# Nanobody replacements against Campylobacter hominis RimM

The target is RimM, a ribosome maturation factor from Campylobacter hominis. The site consists mostly of loops and strands, and mixes hydrophobic side chains with several acidic ones.

Target sequence: MLKDDMLEVALLGKTIGLKGAIKLHNRSDFPSQFKKGAKFYLTDGEILEILSFNKTNFVAVFKNYENIECAAKLTNKILYQSKEITKKTCKLGKDEFFYFEILGLEVFENEEKLGKVADIFEAGNFVFEIATDEKLIKKGFPKIFYLPYTDHFIDKISIEEGKIFSRFGFEILQNS

Starting nanobody: QLQLVETGGGLVKPGGSLRLSCVVSGFTFSFSYSAWVRQAPGKELEWVSSIDGRSGDIYYEDSVKGRFTISTDNAKNTLYLQMSSLKPEDTAVYYCARLPDRRYVISRYHWGQGTQVTVSS

Structure prediction before any mutation:
């Protein structure tokens, strides 16, 4: 059963050999998390533990699945990891954020709230879809507008404050 | 940790050729967008060419069409700009900019430090 707080990290493929080796197709931004002792979830909540992992060809052996008969039961299953564990164990670079940390942040420009991040998509840049603040909607501004993630439009993102500080966002609203 | 390094610049006579490379260090990623951007002395940054990493679509600024070819080597995760029929107007620092194709990480473009191309007699 898929949980809302989970991320897909891999799709399990075909078995290789007789001793439980199975292909792991990476679906995460952090392939280094696939290592001996790492634990992941199946859709039913079962936890799988990696006993060995070959990072050159992305082949794993899982605890309790150490022969071809057992491992074949894992073919086509999806591995998940929690957002909480991902935040703790997977390092982000400078000016990188998890999408789920950006959703719902309040957008401010010159101490005025412009709205909240409702969605994120990619069109050349990553672009934040902003649900316009109710006070601005009542003044006749559009219900949504789009704020590109660039130095021109984004001054600062603070997860701690729950805020994005923008530039030229009012100009976007006026011309929408 | 993700670093882009441009190489292949230099001094070349008009009509000559150069091949620029943009090499990624430390990671194996695909990129959803890759571009070459240049800045001539005293001028603003000028977009030169780009590849959409998902569709494979390639775009060129009009003044370089037919003379420059952008390409990638996915096995080496390297971006190239093959420049031919070079003109003095092509003199600039050339930067690569790439956006990792990330599934749940939001990021900005990564930029290299640039490589100098000088086209002079």

All structures and binding effects described here are computed, not measured. Numbering runs sequentially along each chain, without an antibody scheme. Every replacement is made in the binder, and each mutant is compared with its parent, the best design so far.

## D52->N/R108->K

D52 in CDR2 has no steady target contact, while R108 in CDR3 lies against target Y149 and forms salt bridges with D95 and D151. The mutant is predicted to bind more tightly than the starting design and becomes the parent. N52 also makes no lasting contact; K108 keeps both bridges but rests less closely on D151. These contacts do not explain the gain.

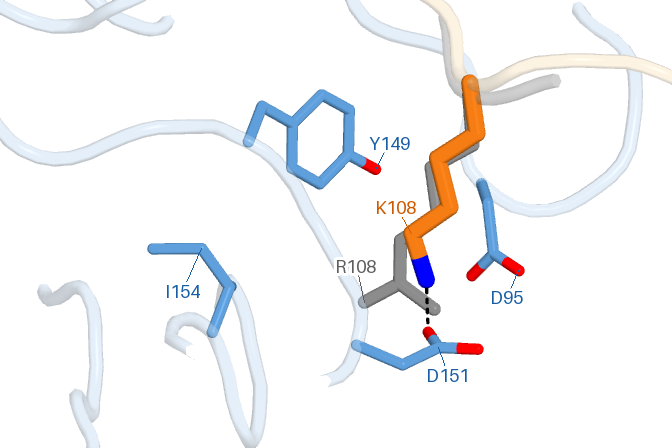
R108->K near target D95, Y149, D151 and I154, with the old side chain gray, the new one orange and target residues blue. Each close-up shows one of several predicted models, with close polar atoms joined by dashes; the text goes by what most predictions agree on, which may be fewer bonds.

## R102->Q

R102 in CDR3 forms salt bridges with target D29 and E96. With glutamine there, the binder is expected to bind about as tightly, and the parent stays. Q102 still touches D29 but loses both bridges, which suggests that they add little, as is common for charge pairs competing with water.

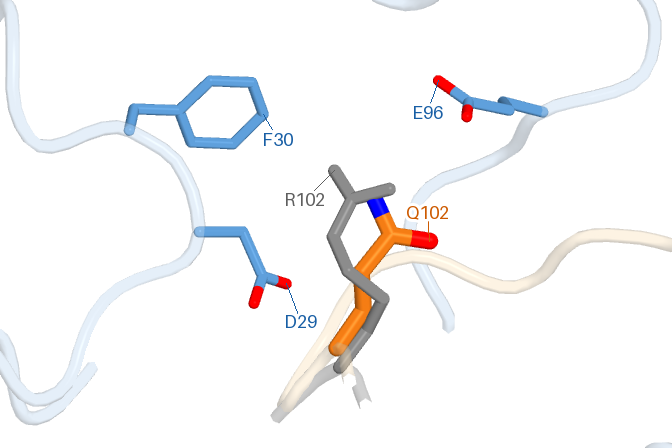
R102->Q beside target D29, F30 and E96.

## G53->E

G53 in CDR2 makes no persistent contact with RimM. Predicted binding goes up, and the replacement is carried forward. E53 does not engage the target either, although binder Y33 now meets target E122. The effect may be indirect, since replacing glycine restricts a loop's possible shapes.

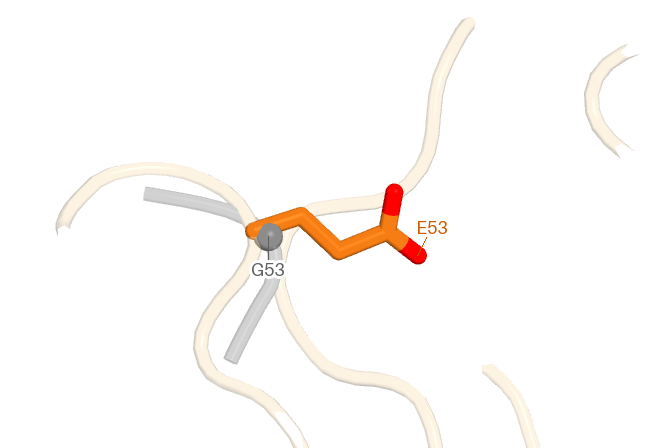
G53->E, with no target residue close enough to draw.

## R54->H/S107->V

R54 in CDR2 forms a salt bridge with target E122, and S107 in CDR3 grazes target D95, E96, F126 and Y149. The modelled complex is far weaker than the parent's, so the pair is dropped. H54 loses the bridge, V107 presses against target E96 and F126, and binder Y33 comes away from target E122 and G124. Lost charge pairing or crowding by the branched valine could each be responsible.

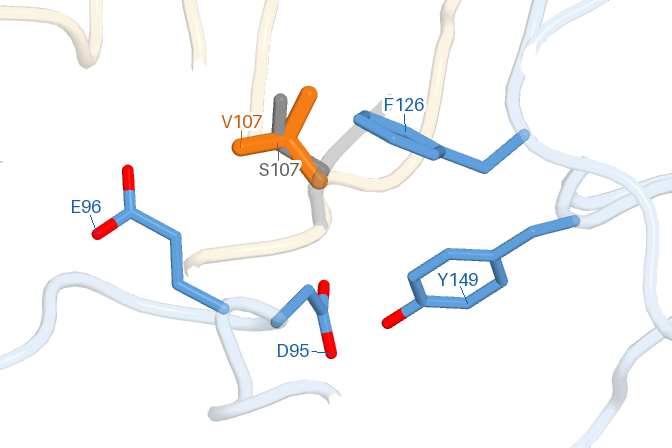
S107->V among target D95, E96, F126 and Y149.

## S32->R/Y109->S

S32 in CDR1 only brushes target E122. Y109 in CDR3 rests on target G124 and N125, hydrogen bonding to the G124 backbone. With both replacements, the binder is expected to hold about as tightly, and neither is kept. R32 takes over the E122 salt bridge from binder R54, and S109 hydrogen bonds to N125. Trading one bridge for another may bring no net benefit.

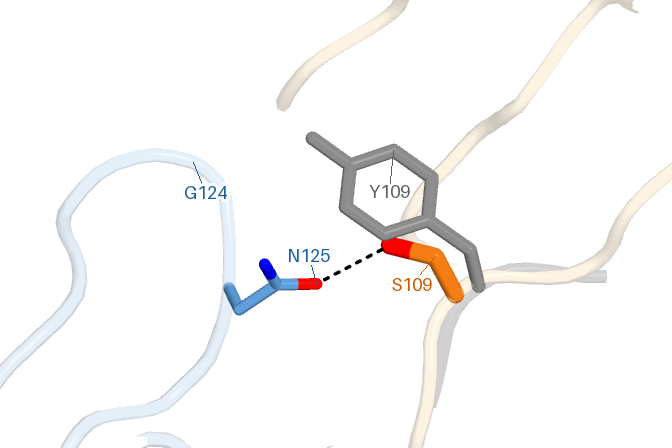
Y109->S beside target G124 and N125.

## D57->R

D57 in CDR2 has no regular partner on the target. Computed binding goes down, so aspartate stays. R57 finds no partner either, and binder Y104 loses touch with target F98. The cause is unclear, but extra positive charge does not automatically help against an acidic site.

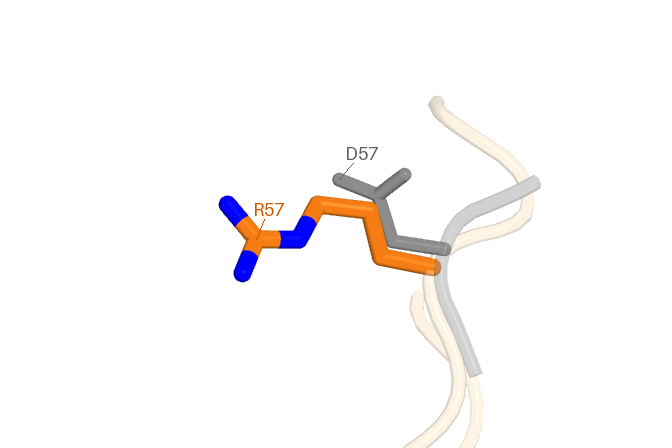
D57->R, with no target residue near enough to show.

## I106->V/K108->N

I106 in CDR3 sits among target Y99, I120, F126, F128 and Y149, and shares a backbone hydrogen bond with target F97. K108 bridges to target D95 and D151. This mutant is predicted to bind slightly less tightly than the parent and is set aside. V106 keeps the same partners, whereas N108 loses both bridges and only skims the surface. The small cost could reflect the missing charge, a less complete hydrophobic fit, or both.

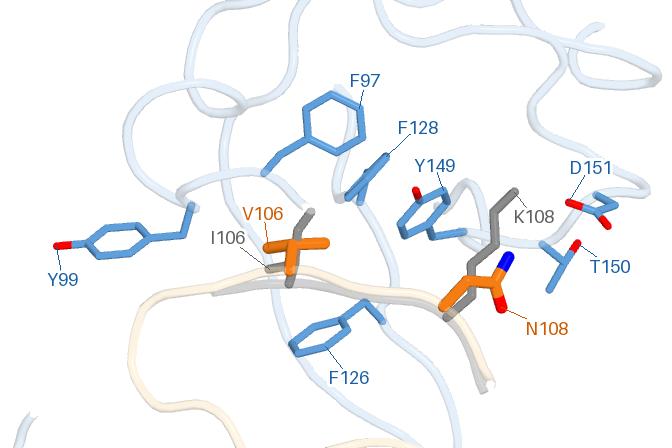
I106->V/K108->N with target F97, Y99, F126, F128, Y149 and D151.

## F29->R/S32->N

In CDR1, F29 leans on target D29 and S32 lightly touches target E122. With these replacements, the binder is expected to bind less tightly, and the parent stands. N32 hydrogen bonds to E122, but R29 has no stable contact and binder R102 loses its bridge to D29. The new bond apparently fails to offset the losses, though neither replacement is tested alone.

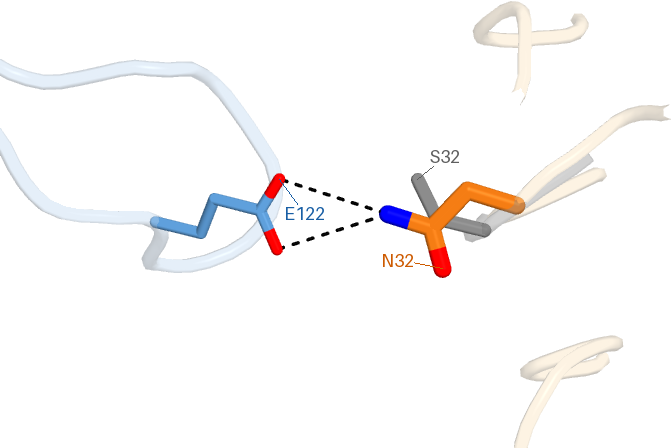
S32->N beside target E122.

## V105->Y

V105 in CDR3 nestles among target D29, F30, L92, E96 and F98, with its backbone hydrogen bonded to D29. Predicted binding falls sharply, so valine is retained. Y105 touches the same residues but loses that bond, and both salt bridges of binder R102 disappear. The ring is probably too large for this pocket and displaces the loop.

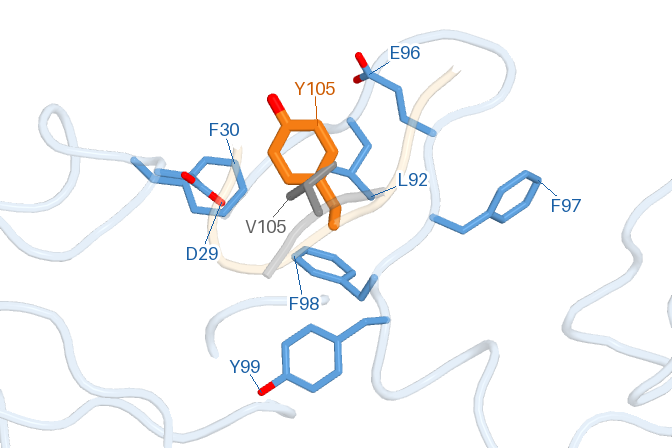
V105->Y among target D29, F30, L92, E96 and F98.

## Y109->L

Y109 lies along target G124 and N125 and hydrogen bonds to the G124 backbone. The modelled complex is tighter than the parent's, and this mutant becomes the parent. L109 scarcely reaches either residue, and binder Y33 loses its contact with target E122. The contacts offer no explanation for the gain, but they imply that the tyrosine's hydrogen bond is dispensable.

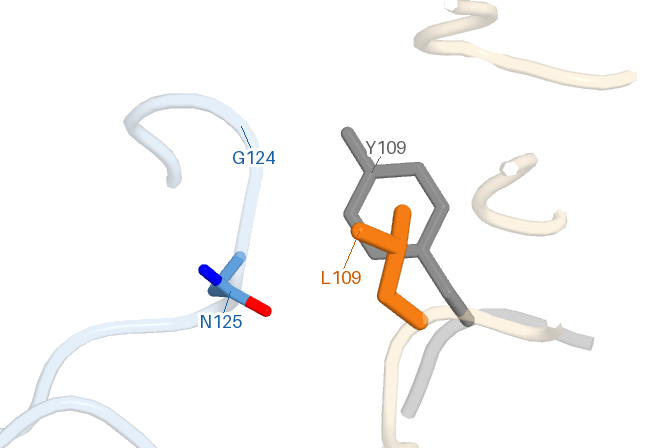
Y109->L next to target G124 and N125.

## N52->D/S55->N

Neither N52 nor S55 in CDR2 holds a contact with RimM, and the first replacement restores the starting residue. The binder is expected to bind about as tightly, so the parent is unchanged. D52 and N55 likewise stay off the target, suggesting that asparagine at 52 matters little in this background.

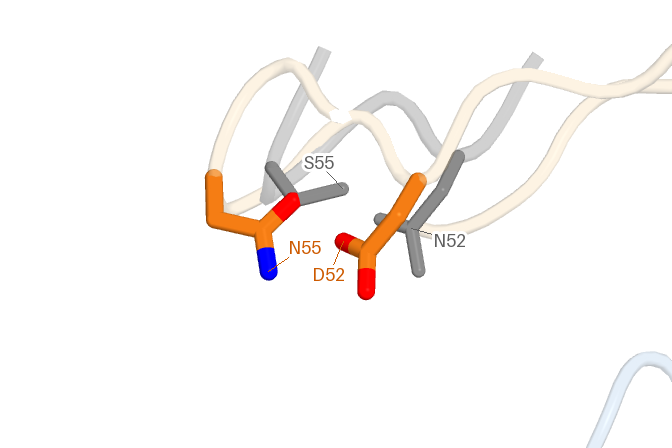
N52->D/S55->N, with no target residue within drawing range.

## Y104->G/V105->M

Y104 in CDR3 contacts target L7, S28, D29, F30 and Y99 and hydrogen bonds to the backbones of target E8 and R27. V105 occupies the neighboring pocket. Computed binding drops steeply, and the pair is discarded. G104 retains only a backbone bond with target Y99, while M105 loses the backbone bond to D29 and contact with target E96. Removing the ring probably costs much of the fit, but the longer methionine may also crowd its pocket.

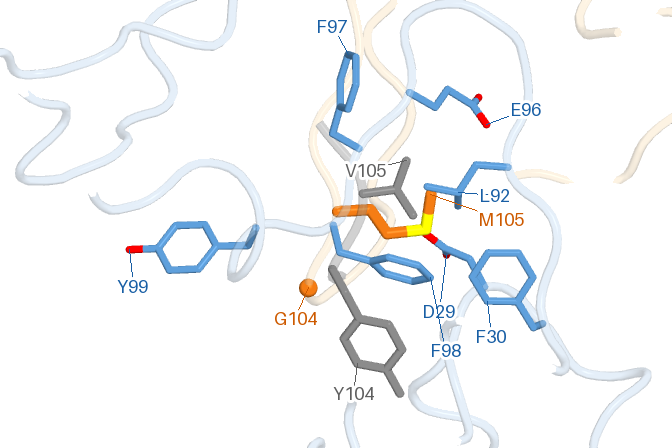
Y104->G/V105->M with target D29, F30, L92, F98 and Y99.

## L99->D/R103->N

In CDR3, L99 covers target E122 and F126, while R103 lies against target R27 and bonds through its backbone to target D29. The mutant is predicted to bind far less tightly than the parent and is not kept. D99 gives up the leucine's contacts and puts a negative charge near E122. N103 keeps the backbone bond and adds hydrogen bonds to D29 and the R27 backbone. Repulsion and lost hydrophobic contact at 99 seem the likelier cause, although the pair does not isolate them.

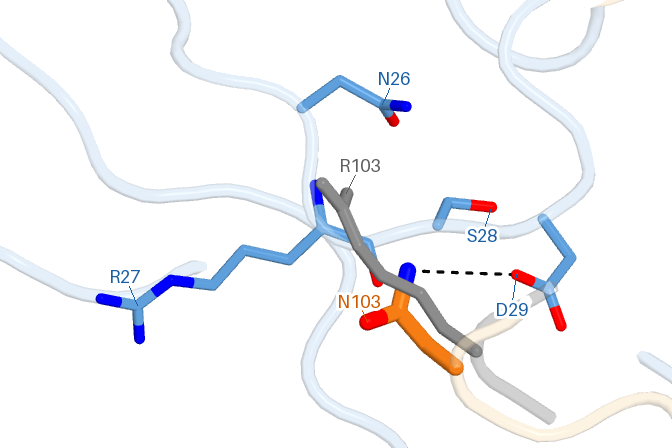
R103->N alongside target N26, R27, S28 and D29.

## K108->R

K108 rests on target D95 and Y149 and pairs its charge with D95 and D151. With the starting arginine restored, the binder is expected to bind about as tightly, and lysine stays. R108 contacts Y149 and bridges only to D151. Either positive residue seems to serve, so the first mutant's gain cannot be assigned to lysine alone.

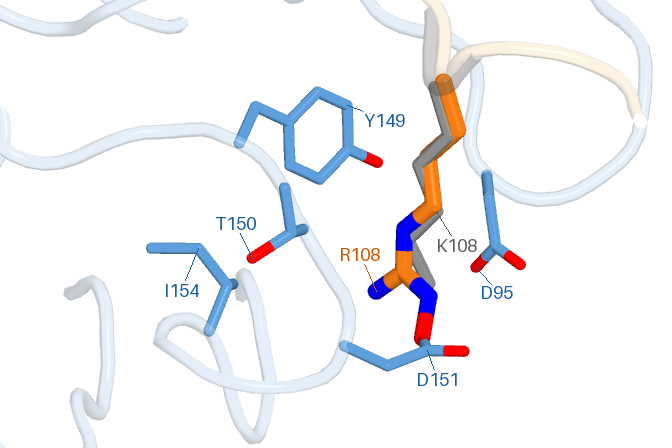
K108->R near target D95, Y149, T150, D151 and I154.

## R102->N/R103->E

R102 bridges to target D29 and E96; R103 touches target R27 and makes a backbone bond to D29. Predicted binding stays roughly level, and the parent remains. N102 keeps contact with D29 without the bridges, and E103 preserves the backbone bond while touching target R27 and S28. Neither arginine appears essential, which adds to the suspicion that D99 drove the loss in L99->D/R103->N.

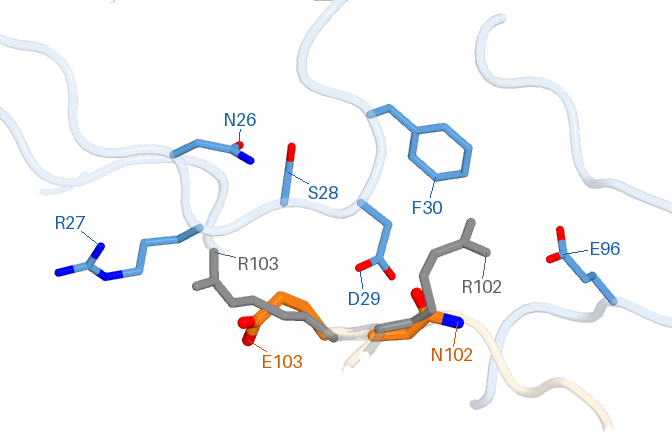
R102->N/R103->E with target R27, S28, D29 and E96.

## T28->D/V105->A

T28 in CDR1 has no sustained target contact, and V105 fills the pocket lined by target F30, L92 and F98. The modelled complex is about as tight as the parent's, and the pair is not adopted. D28 stays off the target. A105 gives up the valine's side-chain contacts but keeps the backbone bond to target D29, while binder I106 gains target F97 and I102 and loses I120. Tyrosine and methionine at 105 both lacked that bond, so preserving the backbone's position may matter more than filling the pocket.

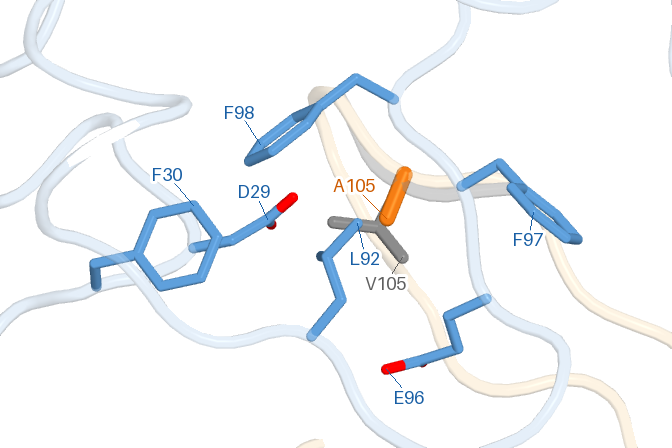
V105->A among target D29, F30, L92, E96 and F98.

## The resulting design and what RimM favors

The best design is the Y109->L mutant, which carries D52->N/G53->E/R108->K/Y109->L relative to the start. It is predicted to bind far more tightly than the starting nanobody, and its interface is modelled with confidence.

Final sequence: QLQLVETGGGLVKPGGSLRLSCVVSGFTFSFSYSAWVRQAPGKELEWVSSINERSGDIYYEDSVKGRFTISTDNAKNTLYLQMSSLKPEDTAVYYCARLPDRRYVISKLHWGQGTQVTVSS

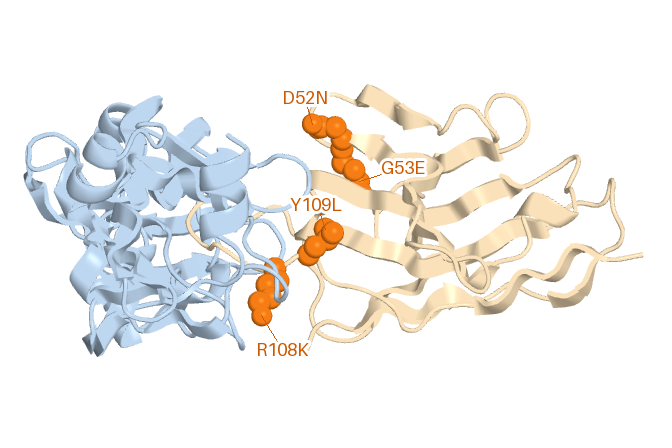
The whole final complex, with the target pale blue, the binder pale orange and side chains that differ from the start as orange spheres.

The predictions favor an interface carried by CDR3, with binder residues 103 to 106 making backbone hydrogen bonds to target D29, F97 and Y99. The preferred side chains are tyrosine at 104, a small residue such as valine or alanine at 105, and a branched hydrophobic one at 106. Around this core, the favored binder has leucine at 99, serine at 107, arginine at 54 facing target E122, and lysine or arginine at 108 facing target D151. Glutamate at 53 and leucine at 109 improve predicted binding without an evident direct contact to explain it, while 102 and 103 tolerate other polar residues.

The predictions argue against a bulky ring at 105 and arginine at 57. On the less certain evidence of paired replacements, they also discourage removing the ring at 104, placing an acid at 99 beside target E122, and making either R54->H/S107->V or F29->R/S32->N.